# Side-chain recognition between a nanobody and the toxin CcdB

The target is the toxin CcdB from Enterobacterales.

Target sequence: MQFDVYEYKRTSHYQLFVDVQSNILDTPGFRMAIPLVDASLLSEKVSKELLPIVQLNGTAYRLKTDDVVSVSKSVFGDKVGSLAIYETEIKDAINMLFWGV

Starting nanobody, numbered sequentially along the chain: QVQLVESGGGLVQAGGSLRLSCTASGYTVSRHTTAWYRQAPGKERELVAAIMPDGVTDYADSVKGRFTISRDNTKNTVSLQMDSLKPEDTAVYYCNAILVSLRLLNLLHFWGQGTQVTVSS

Predicted structure:
């Protein structure tokens, strides 16, 4: 579901992804997703509007909006939470990426 | 605009090998997911293999251990090495680019024309 957060089932640089795909169009087998990184791994100089800070299960993360990707559903593991409360911030970040600001 | 051109299909005996190639233009195979699908007569199109930008791969259970997807970023190509072929692998194989649409918050699929693979017993 949109804004659900999943673990990644494969060894990768990223371990958590948020599904950002609109529920209007179903694209079988793949989802539009943004990876999350621990907020401490990114400089305070990195735009918080483009790469928002979110809280998930007591830990602060940044959305790596610039690394948005299509990911096979079969490589998603357990759902670990939801970022639906951050819908506005996430959509604003995606729009900022689209418009190049 | 996205264009995908498949090559390497043909007739092969069971147990044989083929290598399919997909030459892409209009996107970069290192930045977007590219996949191989196949469709046998009377069946729905099914995912065979995919390679994501980070290099992670995914395979259908029916081809695991026999097929290998890879990419060549300098030629902007994605290949499918198909070993230990079975008559059940007979299908039209399609290259598929799966691009993110920031505007639609969704994915766009682009398809090649397909290449026939026929495995005789």
């Amino acid at each position: 579901m949109q804004f659900d957060v999943y673990e990644y089932k494969r060894t990768s640089h990223y371990q958590l992804f948020v599904d950002v795909q609109s529920n209007i169009l179903d694209t079988p087998g793949f989802r539009m997703a943004i990876p999350l990184v621990d907020a401490s791994l990114l400089s305070e100089k990195v735009s918080k509007e483009l790469l928002p800070i979110v809280q998930l299960n007591g830990t602060a993360y940044r959305l790596k909006t610039d690394d948005v990707v299509s990911v096979s559903k079969s490589v998603f593991g357990d759902k670990v939470g939801s970022l639906a409360i951050y819908e506005t911030e996430i959509k604003d970040a995606i729009n900022m990426l689209f418009w190049g600001v | 605009q996205v264009q995908l051109v498949e090559s390497g299909g043909g007739l092969v005996q069971a147990g044989g090998s083929l290598r399919l190639s997909c030459t892409a233009s209009g996107y970069t195979v290192s930045r977007h997911t590219t996949a191989w699908y196949r469709q046998a007569p009377g069946k729905e199109r099914e995912l065979v293999a995919a390679i994501m930008p980070d290099g992670v791969t995914d395979y259908a259970d029916s081809v695991k251990g026999r097929f290998t997807i890879s990419r060549d970023n300098t030629k902007n190509t994605v290949s499918l090495q198909m070993d230990s072929l079975k008559p059940e692998d007979t299908a039209v194989y399609y290259c598929n680019a799966i691009l993110v649409s920031l505007r639609l918050l969704n994915l766009l699929h682009f398809w090649g024309q397909g290449t026939q693979v026929t495995v005789s017993s």

All structures and outcomes here come from computation, not from experiment.

## 1. V100Y/N106Q

According to the structural model, V100Y/N106Q greatly decreases binding relative to the starting design, which remains the reference. In CDR3, Val100 sits against the target's Met32 and Val68 to Ser70, while Asn106 hydrogen-bonds to the target's Gln21 and Leu25 backbone. The variant cannot be placed reliably; either larger side chain may disturb a close fit.

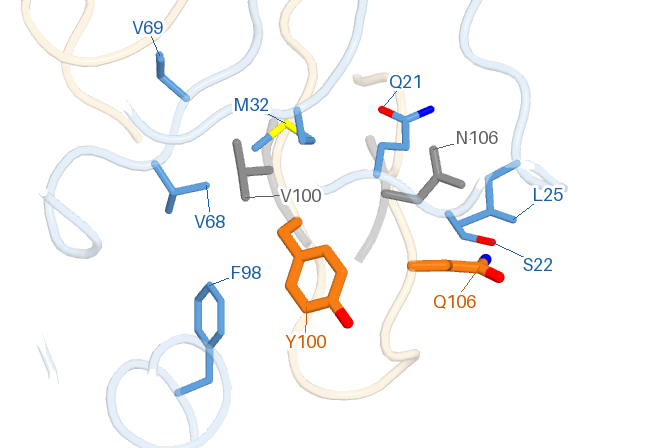
V100Y/N106Q near target Gln21, Met32 and Val68, with old side chains gray, new ones orange and target residues blue. In every panel, a dashed line is a polar contact in that particular model; the text follows the consensus of the predictions, so the two can differ.

## 2. P53F/V56Q

The computed verdict on P53F/V56Q is a large loss. In CDR2, Pro53 touches the target's Val69, and Val56 lies against its Tyr8 and Arg10. The variant's position is uncertain. Glutamine may be too long and polar to replace that valine, but the mutations are not separated here.

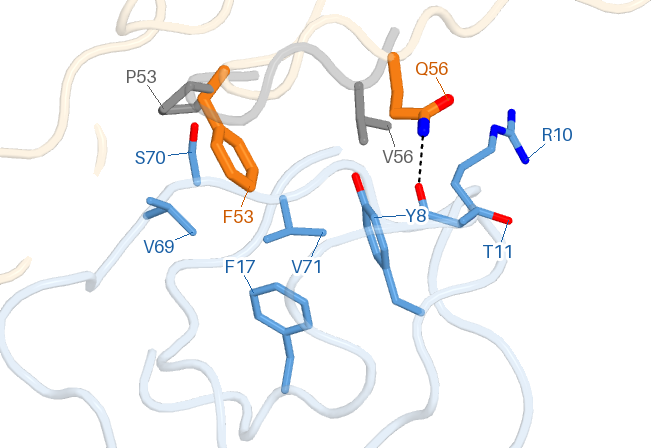
P53F/V56Q with target Tyr8, Arg10, Phe17 and Val69.

## 3. H32N/V56Q

The H32N/V56Q variant shows sharply reduced predicted binding and no dependable binding mode. His32, in CDR1, has no steady target contact to lose. Suspicion therefore falls on Gln56, shared with variant 2, although His32 could help shape its own loop.

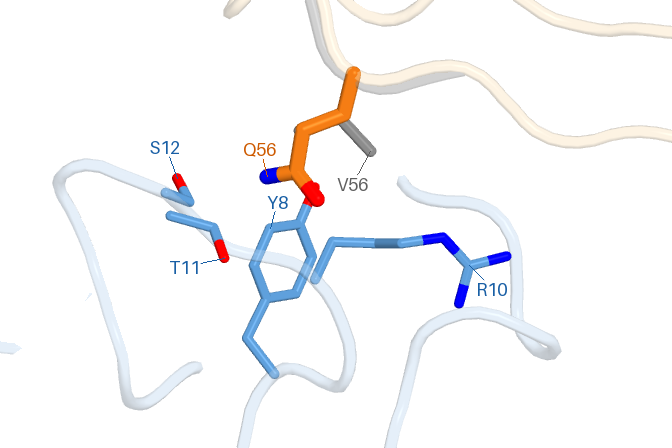
V56Q, overlaid on the reference pose, near target Tyr8 and Arg10.

## 4. M52Y/D58N

Modelling places M52Y/D58N far below the reference, with its orientation unresolved. In CDR2, Met52 rests on the target's Ser72, while Asp58 forms a salt bridge with target Arg10 and hydrogen bonds with Ser72 and Ser74. A rigid ring may fit poorly where flexible methionine lies; the effect of removing the charge is not isolated.

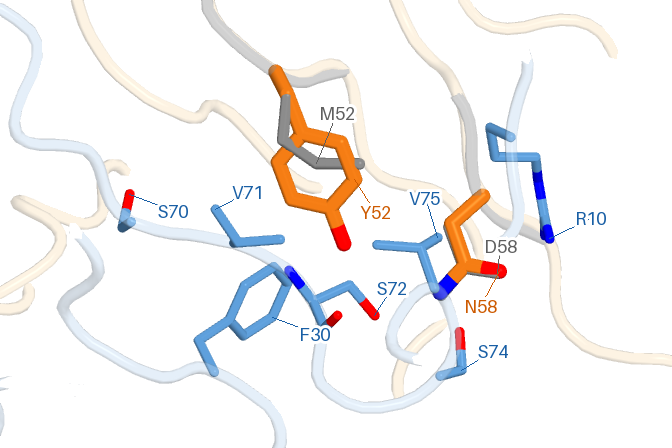
M52Y/D58N, overlaid on the reference pose, near target Arg10, Ser72 and Ser74.

## 5. D54N/V56D

In the model, D54N/V56D decreases binding, though the complex stays defined. Asp54 in CDR2 hydrogen-bonds to the target's Ser12, whereas Asn54 only grazes Ser12 and Tyr8. Asp56 hydrogen-bonds to Tyr8 but loses valine's contact with target Arg10.

Elsewhere, the binder's Met52 reaches target Val71 and its Thr57 backbone bonds to Arg10, while Asp58 and Ile98 lose packing against target Val75 and Ser70, respectively. The new bonds apparently fail to compensate, and the reference is kept.

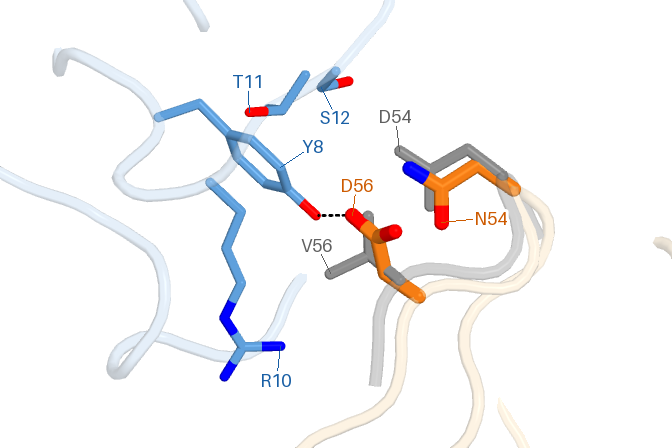
D54N/V56D with target Tyr8, Arg10 and Ser12.

## 6. L102H/R103T

For L102H/R103T, the prediction is a heavy loss, with no trustworthy arrangement of the partners. In CDR3, Leu102 nestles against the target's helical Ile94, Leu97 and Phe98, and Arg103 also leans on Phe98. Polar histidine probably suits this greasy patch less well, and threonine may be too short to reach the ring.

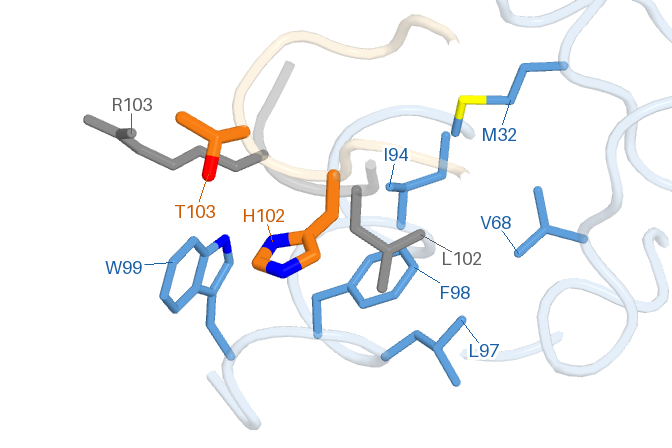
L102H/R103T with target Ile94, Leu97 and Phe98.

## 7. R103H/H109F

The R103H/H109F variant shows improved predicted binding and becomes the reference. Both CDR3 positions keep their partners: His103 lies against target Phe98, and Phe109 against target Thr27. Histidine offers a flat ring to an aromatic neighbour, and phenylalanine a less polar face to threonine's methyl group.

The backbones of binder Leu104 and Leu105, along with Asn106, also gain hydrogen bonds to target Ser22. The loop may be seated better, though neither mutation can be credited alone.

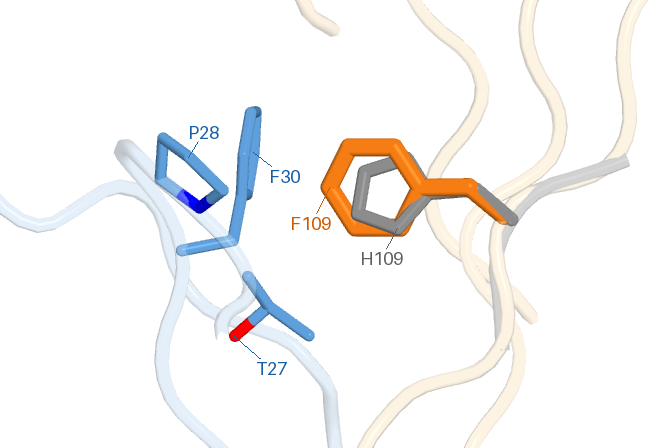
H109F with target Thr27, Pro28 and Phe30.

## 8. I98V/L104W

I98V/L104W is computed to fall far below the new reference, without a clear docking geometry. In CDR3, Ile98 touches the target's Phe30 and Ser70, and Leu104 bonds to target Ser22 through its backbone. Valine would cover less of Phe30, while bulky tryptophan might shift the loop.

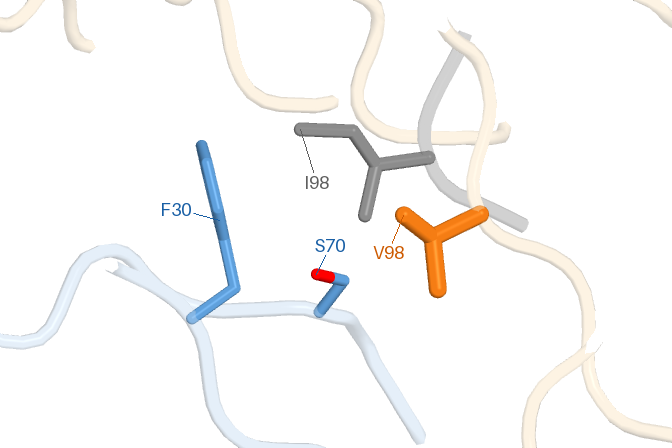
I98V with target Phe30 and Ser70.

## 9. D54N/L105V

The model has D54N/L105V weakening binding severely and leaves the complex unresolved. The binder's Leu105 touches target Ile94 and makes backbone hydrogen bonds with Ser22. Since variant 5 keeps a defined complex with Asn54, the shorter, β-branched valine is the likelier cause, although losing Asp54's bond to target Ser12 may contribute.

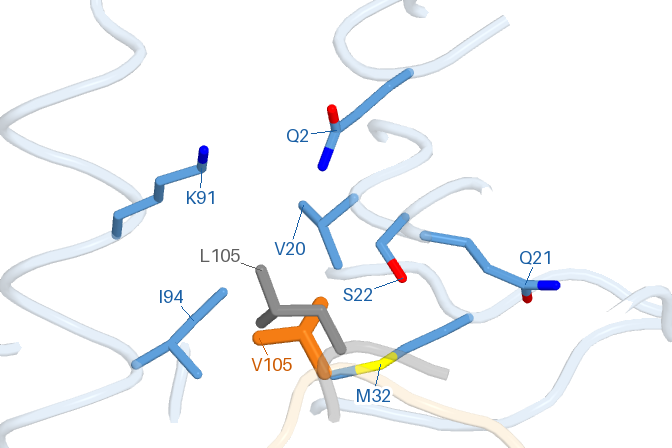
L105V, overlaid on the reference pose, near target Ser22, Lys91 and Ile94.

## 10. A35L/M52T

A35L/M52T brings a large predicted loss and an uncertain placement. Ala35, in CDR1, makes no steady target contact, so any effect of leucine may be indirect. The binder's Met52 spans target Ser72 and Val75 in the reference, a reach that threonine probably lacks.

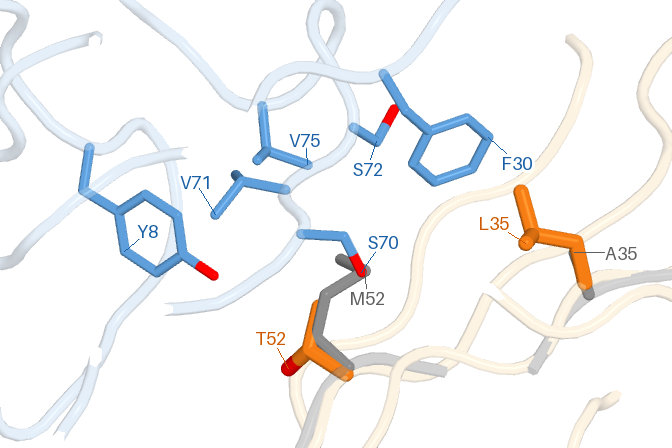
A35L/M52T, overlaid on the reference pose, near target Phe30, Ser72 and Val75.

## 11. I98L/L102F

The I98L/L102F variant shows much weaker modelled binding, with no settled orientation. Both CDR3 positions stay hydrophobic, but leucine branches differently from the isoleucine beside target Phe30, and phenylalanine is bulkier than the leucine beside target Ile94, Leu97 and Phe98. Shape seems to matter at one or both sites.

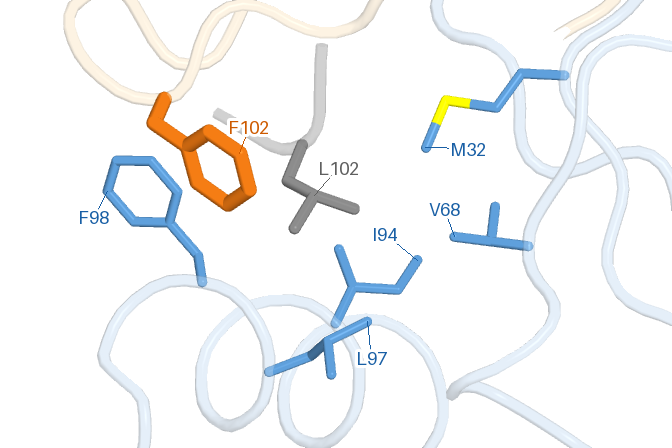
L102F, overlaid on the reference pose, near target Ile94, Leu97 and Phe98.

## 12. A50M/T57K

The calculation puts A50M/T57K far beneath the reference and yields no credible complex. In CDR2, Ala50 already touches the target's Phe30, so methionine may lack room. Thr57 bonds to target Arg10 through its backbone, which lysine could also do, but lysine brings positive charge near that arginine.

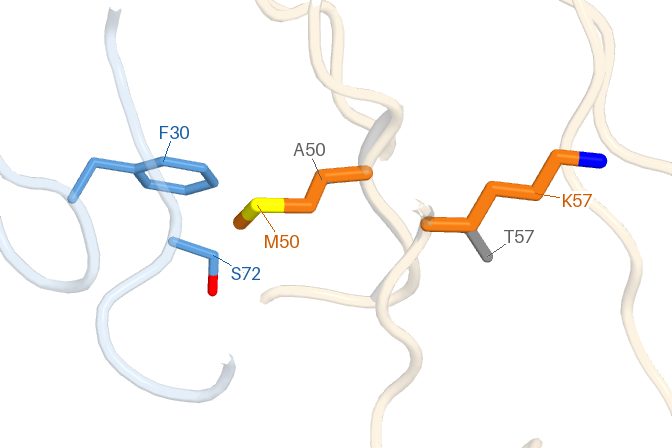
A50M/T57K, overlaid on the reference pose, near target Phe30 and Ser72.

## 13. P53F/D58V

According to the model, P53F/D58V increases binding, and it becomes the reference. Where Pro53 touches only target Val69, Phe53 reaches Phe17, Val69 and Val71, a hydrophobic strand surface suited to an aromatic ring. Val58 keeps contact with target Ser72 but gives up aspartate's salt bridge, hydrogen bonds and Val75 contact.

The binder's Met52, Asp54 and Leu105 gain contacts with target Val71, Tyr8 and Lys91, respectively, while Ile98 loses its packing against Ser70. Added nonpolar burial plausibly outweighs the lost polar bonds. The salt bridge is dispensable in this combination, and the result points further toward Gln56 as the liability in variant 2.

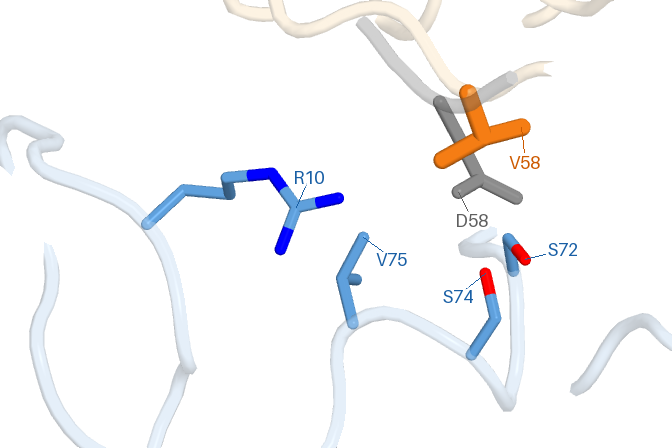
D58V with target Arg10, Ser72, Ser74 and Val75.

## 14. F53S/N106S

The computed verdict on F53S/N106S is a steep loss, and the binder cannot be positioned with assurance. Serine at 53 removes the ring covering target Phe17, Val69 and Val71. At 106, it may be too short to maintain asparagine's hydrogen bonds with target Gln21, Ser22 and Leu25.

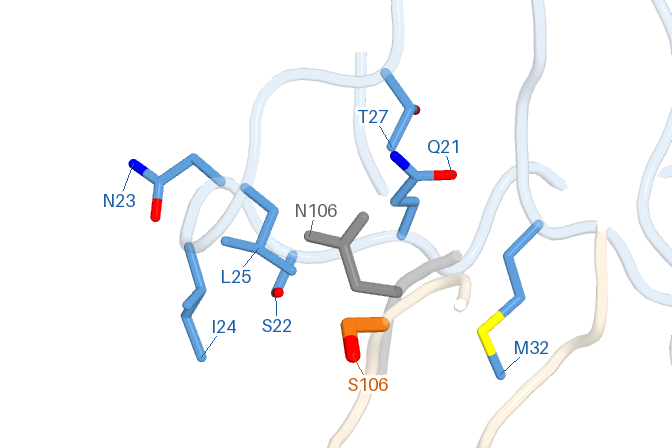
N106S, overlaid on the reference pose, near target Gln21, Ser22 and Leu25.

## 15. L105M/L107Q

The L105M/L107Q variant shows greatly reduced predicted binding and an ill-defined complex. In CDR3, Leu107 lies among the target's Thr27, Phe30, Arg31, Met32 and Ser70, where burying a polar amide is probably costly. Methionine at 105 stays nonpolar but may fit differently against target Lys91 and Ile94.

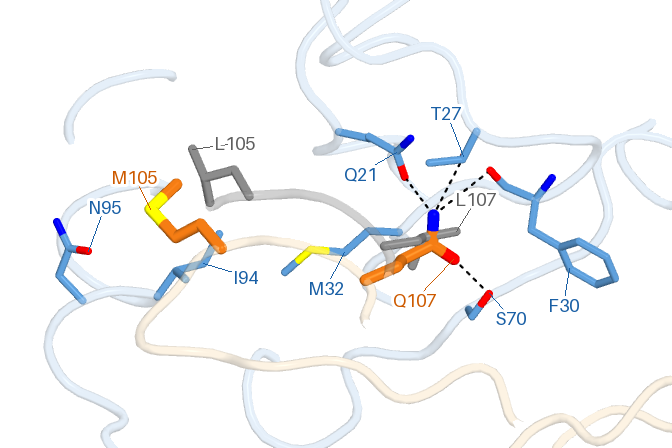
L105M/L107Q with target Thr27, Phe30, Met32 and Ile94.

## 16. L105D/N106S

Modelling ranks L105D/N106S far below the reference, with no reliable fit. Aspartate at binder position 105 would put a charge beside hydrophobic target Ile94, a cost that nearby Lys91 may not offset. Ser106 again shortens a hydrogen-bonding side chain, so either mutation could be responsible.

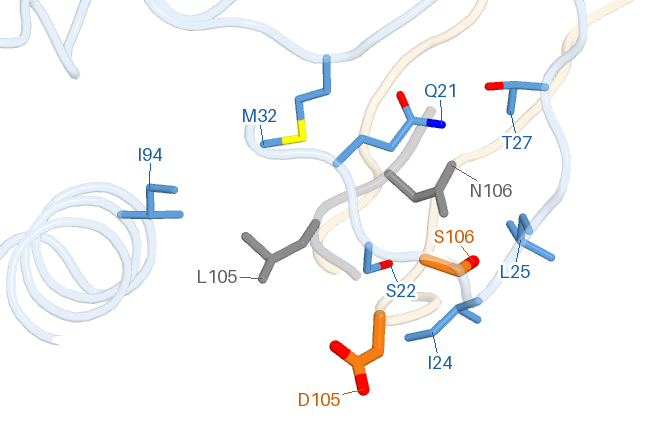
L105D/N106S, overlaid on the reference pose, near target Gln21, Ser22 and Ile94.

## The resulting design and what CcdB favors

Variant 13 is the best overall. It carries P53F/D58V/R103H/H109F, has a confidently modelled interface and is predicted to bind far better than the start.

Final sequence: QVQLVESGGGLVQAGGSLRLSCTASGYTVSRHTTAWYRQAPGKERELVAAIMFDGVTVYADSVKGRFTISRDNTKNTVSLQMDSLKPEDTAVYYCNAILVSLHLLNLLFFWGQGTQVTVSS

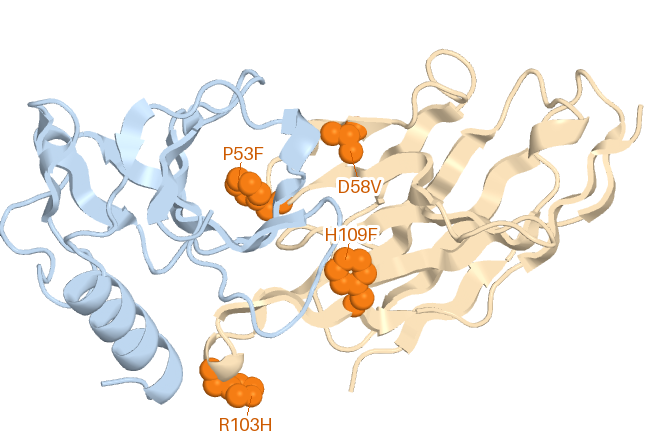
The final complex, with the target pale blue, the binder pale orange and the changed side chains as orange spheres.

The predictions favor well-fitted nonpolar side chains over the target's hydrophobic patches: binder Phe53 on Phe17, Val69 and Val71; Val100 on Met32, Val68 and Val69; Leu102 and Leu105 on the Ile94 helix; and Ala50, Ile98 and Leu107 around Phe30. They also favor rings at binder positions 103 and 109, flexible Met52, and compact valines at 56 and 58.

The favored polar anchors are binder Asp54 to target Tyr8 and Ser12, Thr33 and the Ile98 backbone to Ser70, and Asn106 with the preceding backbone to the Gln21–Leu25 loop.

Because every variant pairs mutations, individual preferences remain inferences. The predictions argue against polar side chains at binder positions 56, 102, 105 and 107, against changing the length of Asn106, and against assuming that one hydrophobic shape can stand in for another.